# Substitutions in a minibinder against a thioesterase

The target is a thioesterase from Pseudomonadota.

Target sequence: MSIYTYQVLWADLDGNQHLKNTRYLDYASHSRFRYLTEQGFGPKAFAQNQLGPVVFEDRVAYRKELRLMDAFTVSVETAGRNERGSRFIMVNRIRDEAGELCAEITSMCAWFDLAARKVAAPPPALLAVMEGMPRTDDYRLL

Starting binder sequence: SNYMEEKARELMKFLDENIDDPEIMSEALSPDRLLYVMMQFVIYFGQNPDGILSIARKVLRFLKEQGYDEQYNEFKELYEVFEEKR

Computed backbone of the complex, before any changes:
Amino acid sequence: MSIYTYQVLWADLDGNQHLKNTRYLDYASHSRFRYLTEQGFGPKAFAQNQLGPVVFEDRVAYRKELRLMDAFTVSVETAGRNERGSRFIMVNRIRDEAGELCAEITSMCAWFDLAARKVAAPPPALLAVMEGMPRTDDYRLL
Amino acid sequence: SNYMEEKARELMKFLDENIDDPEIMSEALSPDRLLYVMMQFVIYFGQNPDGILSIARKVLRFLKEQGYDEQYNEFKELYEVFEEKR
């Protein structure tokens, strides 16, 4: 449900024929949007609410390289949010076909009112999507 | 954050510069990437509500010309929100 499958493509490679470090972040971000869209809060809803996600910190632990044509999965989980839901933590884990952890991305995020240009609470529909999101074992209220 | 806004601006520039190269545009707007692209348009709209429509129309034209009907319909719905809110 919250796990998305990909394959390393030629365009994804660095000079050592491994998945580029920046592409881990790209696949994480894309998977988060896939989750939100599947739960009913996709680009149209974001535009209607003049809302966007912002990331102000990414931490990436690189554990194992991925090579051309390797299949991998990206999970989508939340590790916490503040009371109003305006700030939240996302965790994306990237695993190879054998299930071995290749990377873990922890992202410190907020919802941003694009018109007012400030952090904002999510509308009720988005908060409901966030509450249904799979949680990490160390989930906490911020 | 400026990071997300910078990526949105870079993508808009990339699309505008390559709009006439169908191989590049087909890859950039493939079904597996369209969602990411649409979200960058949402972020960019917040920065440049008057300027977004030009590049959005170019993308719609490309999708229509390629016969990518589902992508066209999805992107058109987003475009209509931009027109309404601009």
């Amino acid at each position: 449900m919250s796990i998305y499958t990909y394959q390393v493509l030629w365009a994804d490679l660095d000079g050592n024929q491994h998945l580029k470090n920046t592409r881990y972040l790209d696949y994480a971000s894309h998977s988060r949007f896939r989750y939100l869209t599947e739960q009913g809060f996709g680009p149209k809803a974001f535009a209607q609410n003049q809302l966007g996600p912002v990331v102000f910190e990414d931490r990436v632990a690189y554990r194992k390289e991925l090579r051309l044509m390797d299949a991998f999965t990206v999970s989508v989980e939340t590790a916490g949010r503040n009371e109003r839901g305006s700030r939240f933590i996302m965790v994306n884990r990237i695993r190879d076909e054998a299930g071995e952890l290749c990377a873990e991305i922890t992202s410190m995020c907020a919802w941003f009112d694009l018109a007012a240009r400030k952090v904002a609470a999510p509308p009720p529909a988005l908060l409901a999507v966030m509450e249904g999101m799979p949680r990490t074992d160390d989930y906490r209220l911020l | 954050s400026n990071y997300m806004e910078e990526k949105a601006r870079e993508l808009m520039k990339f699309l505008d510069e390559n709009i006439d190269d169908p191989e590049i545009m087909s890859e950039a707007l493939s079904p597996d990437r369209l969602l990411y692209v649409m979200m960058q348009f949402v972020i960019y709209f917040g920065q440049n509500p008057d300027g977004i429509l030009s590049i959005a129309r170019k993308v719609l034209r490309f999708l229509k010309e390629q016969g990518y009907d589902e992508q066209y319909n999805e992107f058109k719905e987003l475009y209509e929100v931009f027109e309404e809110k601009r």

All structures and binding outcomes here are computed predictions, and none has been measured.

## Trial 1

Q: True or false: p.Asp32His with p.Met38Ile weakens predicted binding relative to the starting design, the first reference.

A: True, and by a large margin. In the binder's third helix, His32 keeps a backbone hydrogen bond to target His30 and adds packing against target Tyr27. Ile38 meets target Pro43 as methionine did, while binder Val42 loses that contact. The bulkier ring or the branched isoleucine may fit poorly, but their effects cannot be separated. Neither is kept.

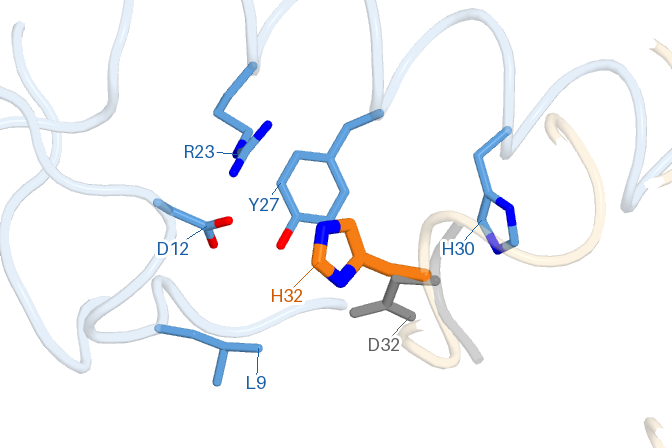
p.Asp32His near target Tyr27 and His30, with the old binder overlaid on the new pose, the old side chain gray, the new one orange and target residues blue. Each close-up shows one of several predicted models, with close polar atoms joined by dashes; the text counts only contacts that most of the models share.

## Trial 2

Q: Is the p.Asp32Ile variant predicted to out-bind the reference?

A: Yes, it is. Binder position 32 trades its backbone hydrogen bond to target His30 for packing against target Tyr27 and His30, whose rings plausibly suit a compact hydrocarbon side chain. Target Arg23 gains a salt bridge with binder Glu27 and is relieved of the like charge of binder Arg33. Binder Ile43 also reaches target Leu114, although binder Val42 leaves target Pro43 and binder Lys85 loses its hydrogen bond to the backbone of target Gln48. This variant becomes the reference.

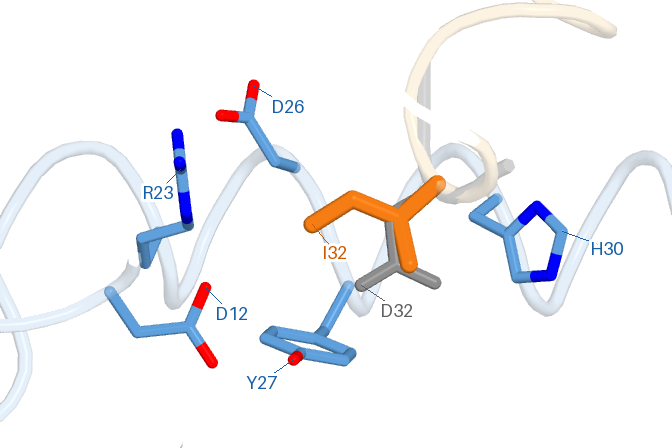
p.Asp32Ile near target Arg23, Tyr27 and His30, with the old binder overlaid on the new pose.

## Trial 3

Q: The budget covers only variants that improve predicted binding. Does p.Pro31Tyr qualify?

A: It doesn't; predicted binding falls sharply. Binder Pro31, in the third helix, only grazes target His30. With tyrosine there, the complex cannot be modelled reliably, so contacts offer no explanation. Proline's rigid ring may help shape this stretch of backbone, and it stays.

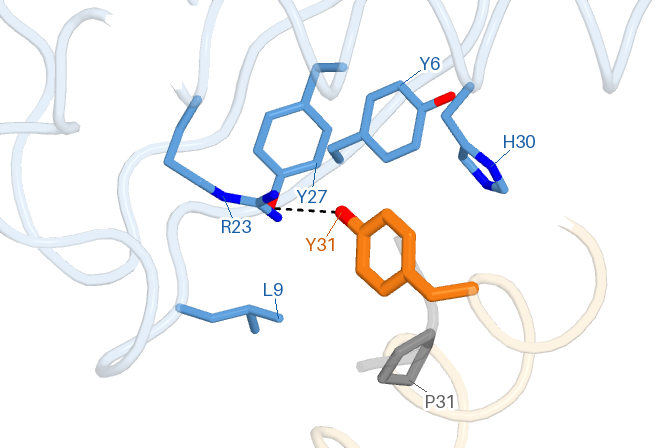
p.Pro31Tyr with target Arg23, Tyr27 and His30.

## Trial 4

Q: Which better describes the prediction for p.Asn2Leu: a stronger binder than the reference, or a weaker one?

A: Neither; modelled binding is equivalent. Asn2, in the binder's first helix, brushes target Phe112 and Arg117, and leucine brushes only Arg117. It probably buries too little surface to matter, and is not kept.

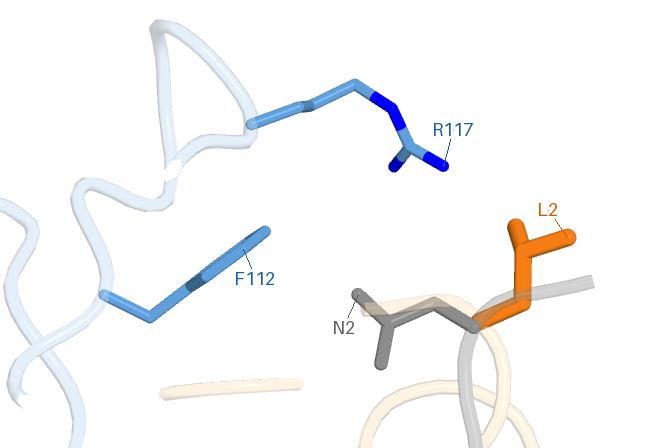
p.Asn2Leu beside target Phe112 and Arg117.

## Trial 5

Q: True or false: p.Phe82Gln is expected to make a weaker binder.

A: True, predicted binding weakens. In the binder's fifth helix, either residue makes only glancing contact with target Ala47. The loss comes despite a new salt bridge from binder Glu77 to target Lys44 and a restored hydrogen bond from binder Lys85 to the backbone of target Gln48. The contacts therefore don't explain it; perhaps phenylalanine supports the binder's own fold. Phe82 stays.

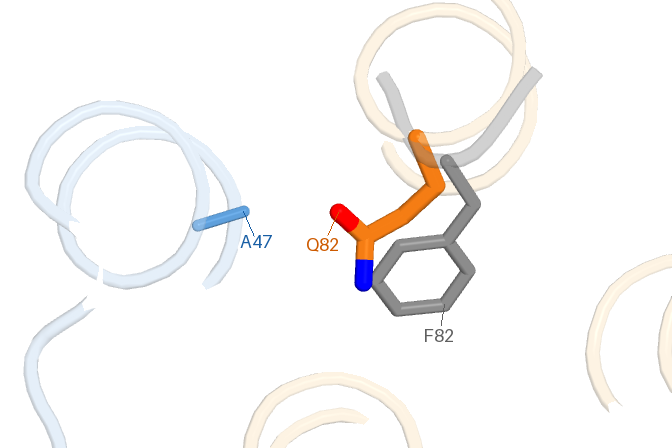
p.Phe82Gln beside target Ala47.

## Trial 6

Q: Can p.Ile32Ala with p.Leu35Lys out-bind the reference in the model?

A: No, its predicted binding falls far short. In the binder's third helix, Ala32 holds target Tyr27 but loses His30. Leu35 lies against target Phe33, Arg34 and Pro43, whereas Lys35 meets His30 and Phe33. Binder Leu78 also loses target Pro43. Reduced packing and a positive charge near target Arg34 are both plausible causes, but neither substitution is tested alone. Both are dropped.

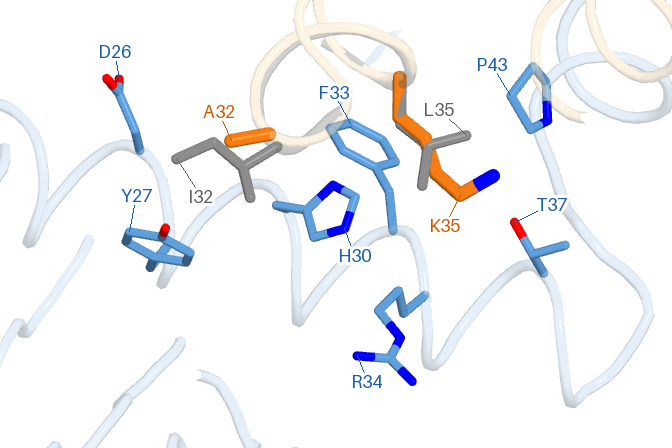
p.Ile32Ala and p.Leu35Lys with target Tyr27, His30, Phe33, Arg34 and Pro43.

## Trial 7

Q: If only gains in predicted binding are funded, does p.Tyr36Leu qualify?

A: It doesn't; predicted binding is flat. Tyr36, in the binder's third helix, skims target Ser29 and Phe33, and leucine settles more closely against both. That nonpolar packing brings no evident benefit, so the reference stands.

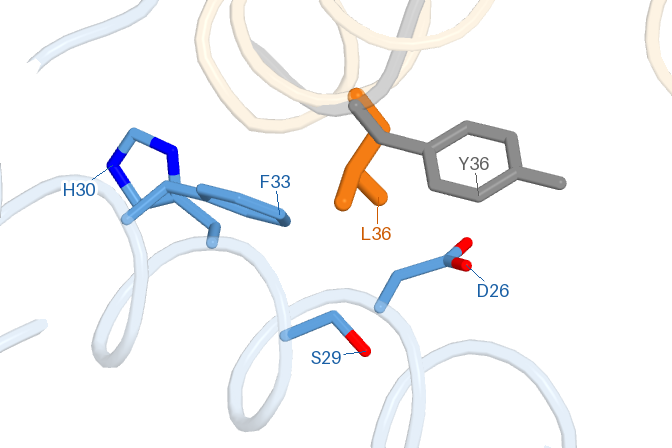
p.Tyr36Leu near target Ser29 and Phe33.

## Trial 8

Q: Is p.Ile32Met modelled as a stronger binder than the reference, or a weaker one?

A: A weaker one. Binder Met32 still rests on target Tyr27 and His30, and regains the backbone hydrogen bond to His30. The surroundings, however, drift toward the starting arrangement. Target Arg23 loses binder Glu27 and again lies near binder Arg33, binder Ile43 leaves target Leu114, and binder Lys85 recovers its hydrogen bond to target Gln48. The long, flexible methionine may seat the helix differently, suggesting that hydrophobicity alone is not enough. Ile32 stays.

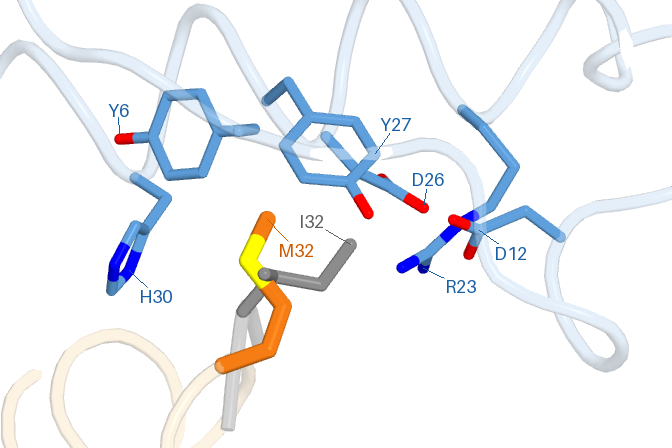
p.Ile32Met near target Arg23, Tyr27 and His30.

## Trial 9

Q: True or false: p.Leu35His lowers the computed binding strength.

A: False; computed binding barely shifts. Binder His35 retains leucine's contact with target Phe33 but gives up Arg34 and Pro43, while binder Ile32 picks up target Asp26. Ring-to-ring packing may offset what is lost. The reference is unchanged.

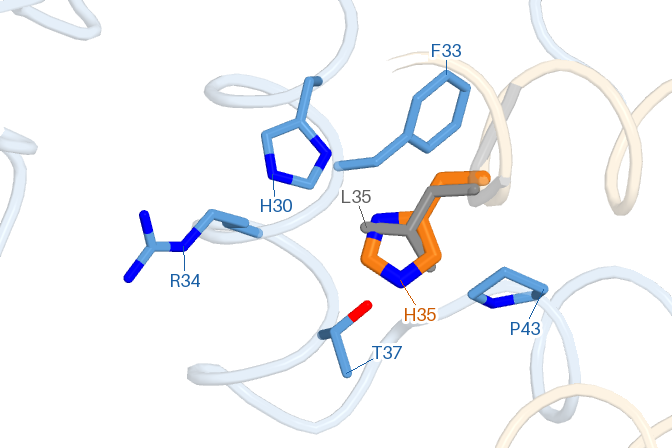
p.Leu35His with target Phe33, Arg34 and Pro43.

## Trial 10

Q: Can p.Leu35Tyr with p.Tyr68Lys beat the reference in predicted binding?

A: Yes, it can. Binder Tyr35 keeps leucine's contacts with target Phe33, Arg34 and Pro43 and extends to His30 and Thr37. Position 68, in a binder loop, has no lasting contact with the target before or after. The broad aromatic ring filling this patch is the likelier cause, although no variant separates the substitutions. Both enter the new reference.

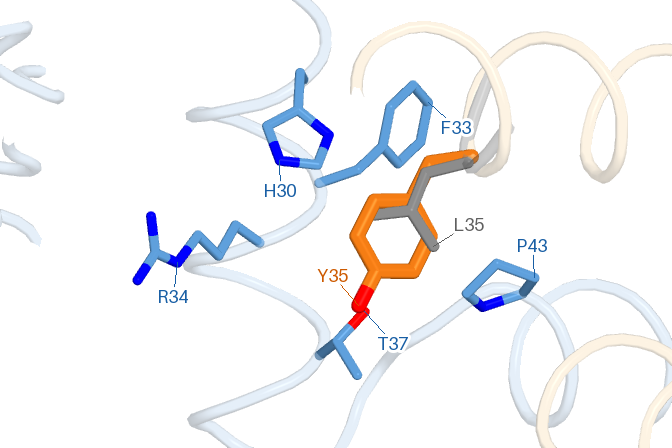
p.Leu35Tyr with target His30, Phe33, Arg34, Thr37 and Pro43.

## Trial 11

Q: Does p.Phe82Val earn a place in a budget reserved for better predicted binders?

A: It doesn't; predicted binding goes down. Binder Val82 only grazes target Ala47, as phenylalanine does, and binder Met4 gains contact with target Leu114, so the interface shows no clear cause. Since both polar glutamine and small, nonpolar valine do worse, the large ring may serve a structural role. Phe82 is retained.

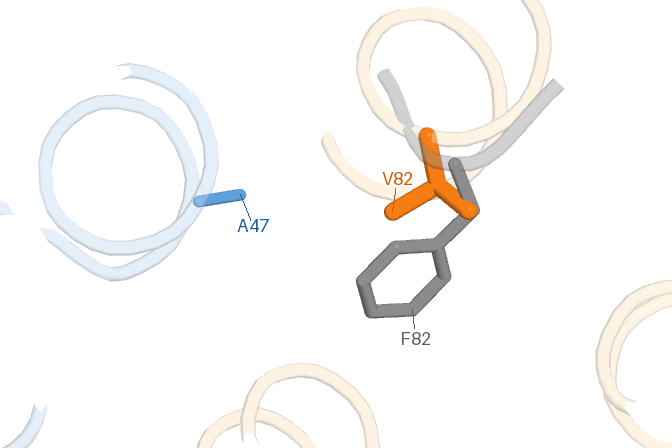
p.Phe82Val beside target Ala47.

## Trial 12

Q: Which fits p.Met4Phe with p.Arg33Lys: stronger predicted binding than the reference, or weaker?

A: Neither; the predictions are about equal. In the binder's first helix, Met4 lies against target Val54 and Phe112, while Phe4 lies along Val54, Val55 and Phe56. Binder Met39 gains target Pro53. In the third helix, Lys33 loses arginine's salt bridge to target Asp26 and sits near positively charged target Arg23. These changes may cancel, or each may matter little. Neither substitution is kept.

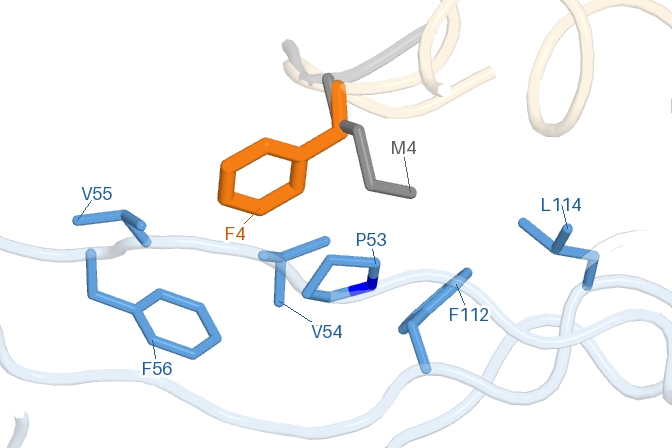
p.Met4Phe with target Val54, Val55, Phe56 and Phe112.

## Trial 13

Q: True or false: combining p.Asn2Leu and p.Met4Phe weakens modelled binding.

A: False; modelled binding hardly moves. In this reference, binder Asn2 forms a hydrogen bond with target Arg117, which leucine exchanges for packing against target Phe112. Binder Phe4 covers target Val54 and Phe112 as methionine does, and binder Met39 adds target Pro53. Swapping a polar contact for nonpolar ones appears to be an even trade, and the reference stands.

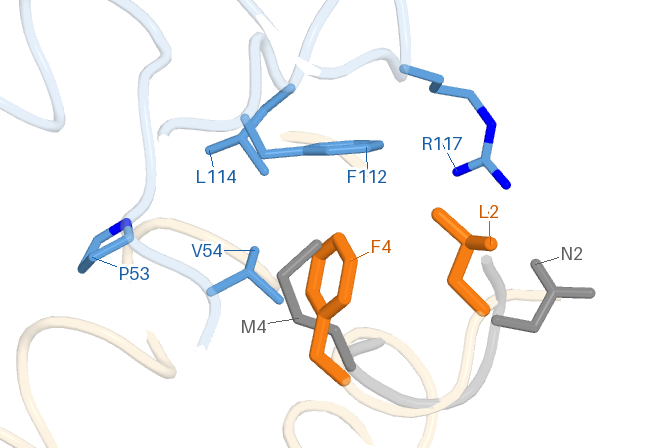
p.Asn2Leu and p.Met4Phe with target Val54, Phe112 and Arg117.

## Trial 14

Q: Is p.Glu74Gln expected to out-bind the reference?

A: No, it ties. Position 74, in the binder's fifth helix, makes no persistent target contact with either residue, which probably explains why removing its charge matters little. Glu74 stays.

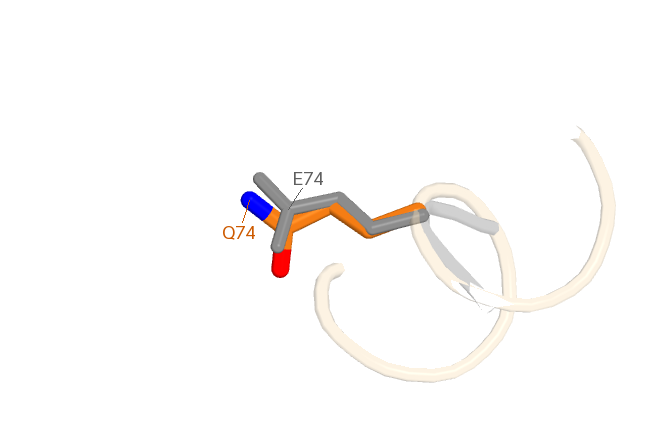
p.Glu74Gln, with no target residue near enough to be shown.

## Trial 15

Q: With funds only for improved predicted binding, does p.Glu27Ala qualify?

A: It doesn't; predicted binding stays level. Glu27, in the binder's second helix, forms a salt bridge with target Arg23, and alanine has no stable contact. The bridge seems to contribute little, as is common when water competes for charged groups, and is unlikely by itself to explain the gain in Trial 2. The reference keeps Glu27.

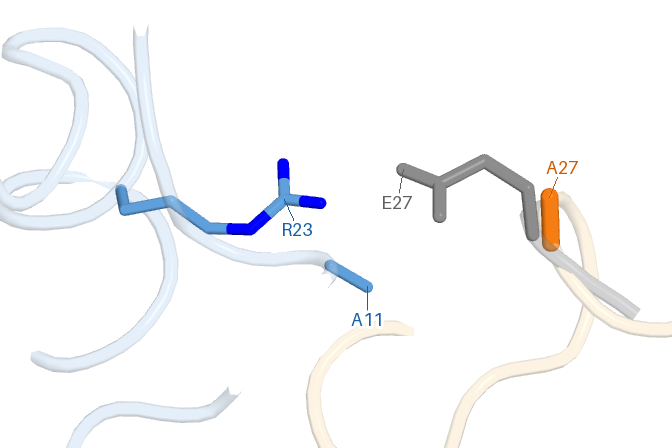
p.Glu27Ala with target Ala11 and Arg23.

## Trial 16

Q: Is p.Met4Phe with p.Leu53Ile computed to bind more strongly than the reference, or more weakly?

A: Neither; computed binding is comparable. Binder Phe4 keeps target Val54 and trades Phe112 for Val55 and Phe56, while binder Met39 gains target Pro53. Position 53 in the binder's fourth helix has no regular target contact in either form. This part of the target appears to accept either nonpolar residue at binder position 4. Neither substitution is adopted.

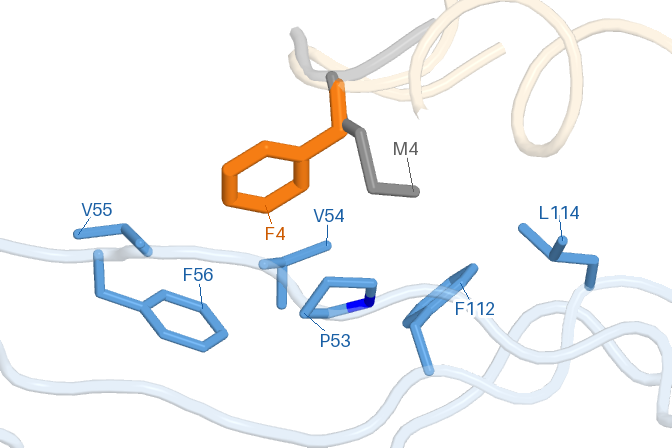
p.Met4Phe with target Pro53, Val54, Val55 and Phe56.

## Trial 17

Q: True or false: p.Gly46Ala makes a weaker predicted binder.

A: False; the prediction is little changed. Gly46, in the binder's third helix, has no consistent target contact. Alanine's methyl group reaches target Leu114, as does binder Met4, but the added surface may be too small to count. Gly46 stays.

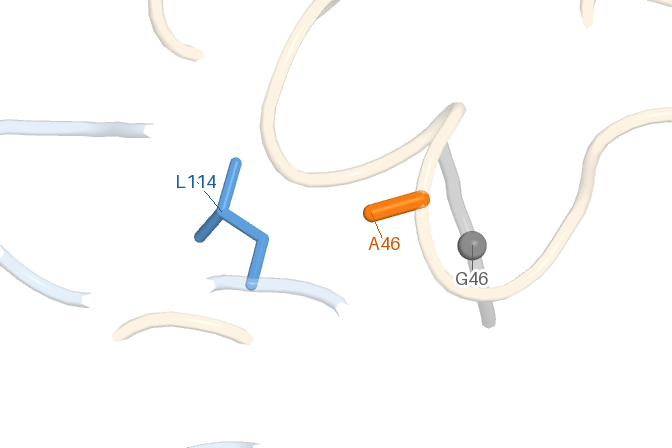
p.Gly46Ala beside target Leu114.

## Trial 18

Q: Can p.Arg57Glu surpass the reference in modelled binding?

A: No, it ties. Neither side chain at this position in the binder's fourth helix engages the target steadily, so the charge reversal is probably too remote to be felt. It is not carried forward.

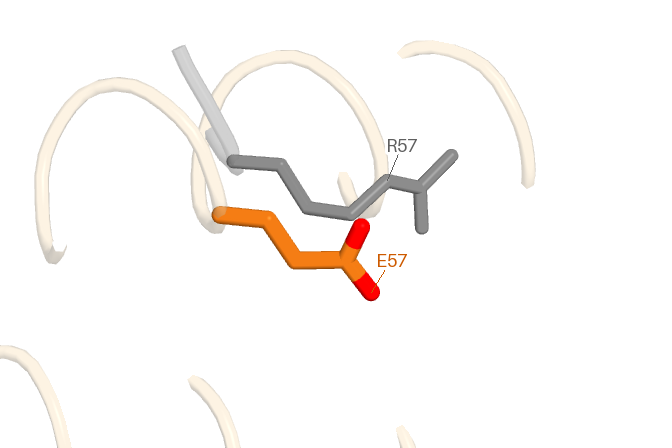
p.Arg57Glu, with no target residue near enough to be shown.

## Trial 19

Q: Does p.Ile32Glu qualify for a budget limited to gains in predicted binding?

A: It doesn't; predicted binding is flat. Binder Glu32 leaves target Tyr27 and His30 for Tyr6 and Arg34. Binder Arg33 now meets target His30 and approaches the like charge of Arg23, and binder Tyr36 gains target Ser29. Meanwhile, binder Met4, Glu27 and Tyr35 lose target Phe112, Arg23 and His30, respectively. Glutamate seems to find a comparable arrangement, perhaps helped by the positive charge of target Arg34. Ile32 stays.

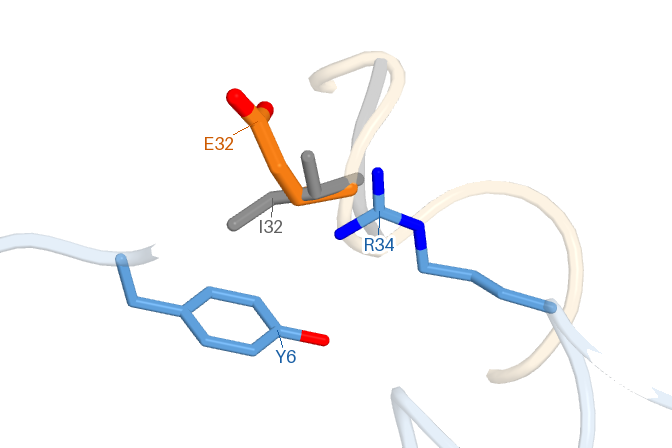
p.Ile32Glu with target Tyr6 and Arg34, with the old binder overlaid on the new pose.

## The resulting design

The best design is the reference from Trial 10, carrying p.Asp32Ile, p.Leu35Tyr and p.Tyr68Lys. It is predicted to bind far better than the start, with a confidently modelled interface.

Final binder sequence: SNYMEEKARELMKFLDENIDDPEIMSEALSPIRLYYVMMQFVIYFGQNPDGILSIARKVLRFLKEQGKDEQYNEFKELYEVFEEKR

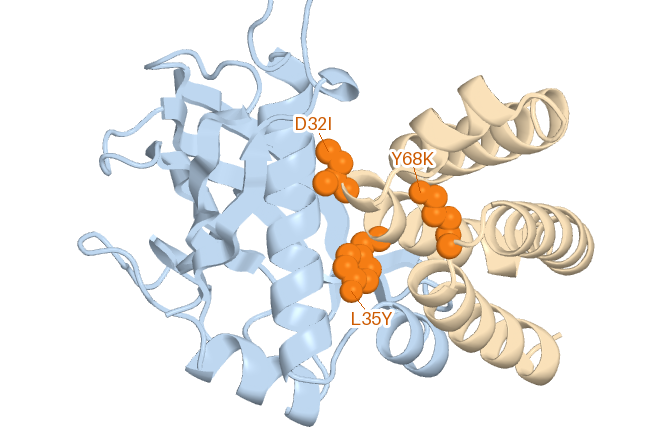
The whole final complex, with the target pale blue, the binder pale orange and side chains that differ from the start as orange spheres.

## What this target wants from a binder

The predictions favor a third helix that packs broadly against the target's helical surface. At binder position 32 they favor isoleucine against target Tyr27 and His30. Aspartate and methionine do worse, while glutamate ties through different contacts, so fit seems to matter more than polarity. At position 35 they favor tyrosine spanning target His30, Phe33, Arg34, Thr37 and Pro43, with the caveat that it arrives together with binder Lys68.

Binder Met38, Met39 and Val42 continue this nonpolar face across target Phe33, Pro43, Phe46 and Ala47. Binder Val81 covers target Lys44, Ala47 and Gln48, with binder Lys85 also against Gln48. Binder position 4 accepts methionine or phenylalanine against target Val54. Polar links join binder Asn2 and Glu5 to target Arg117, binder Glu27 to target Arg23 and binder Arg33 to target Asp26. Glu5 is untested, and variants lacking any one of the other links show little predicted cost.

The predictions favor keeping binder Pro31 and Phe82, although both hardly touch the target. They disfavor His32 paired with Ile38 and Ala32 paired with Lys35, and give no reward for the extra packing tried at binder positions 2, 4, 36 and 46 or the charge changes at 57 and 74.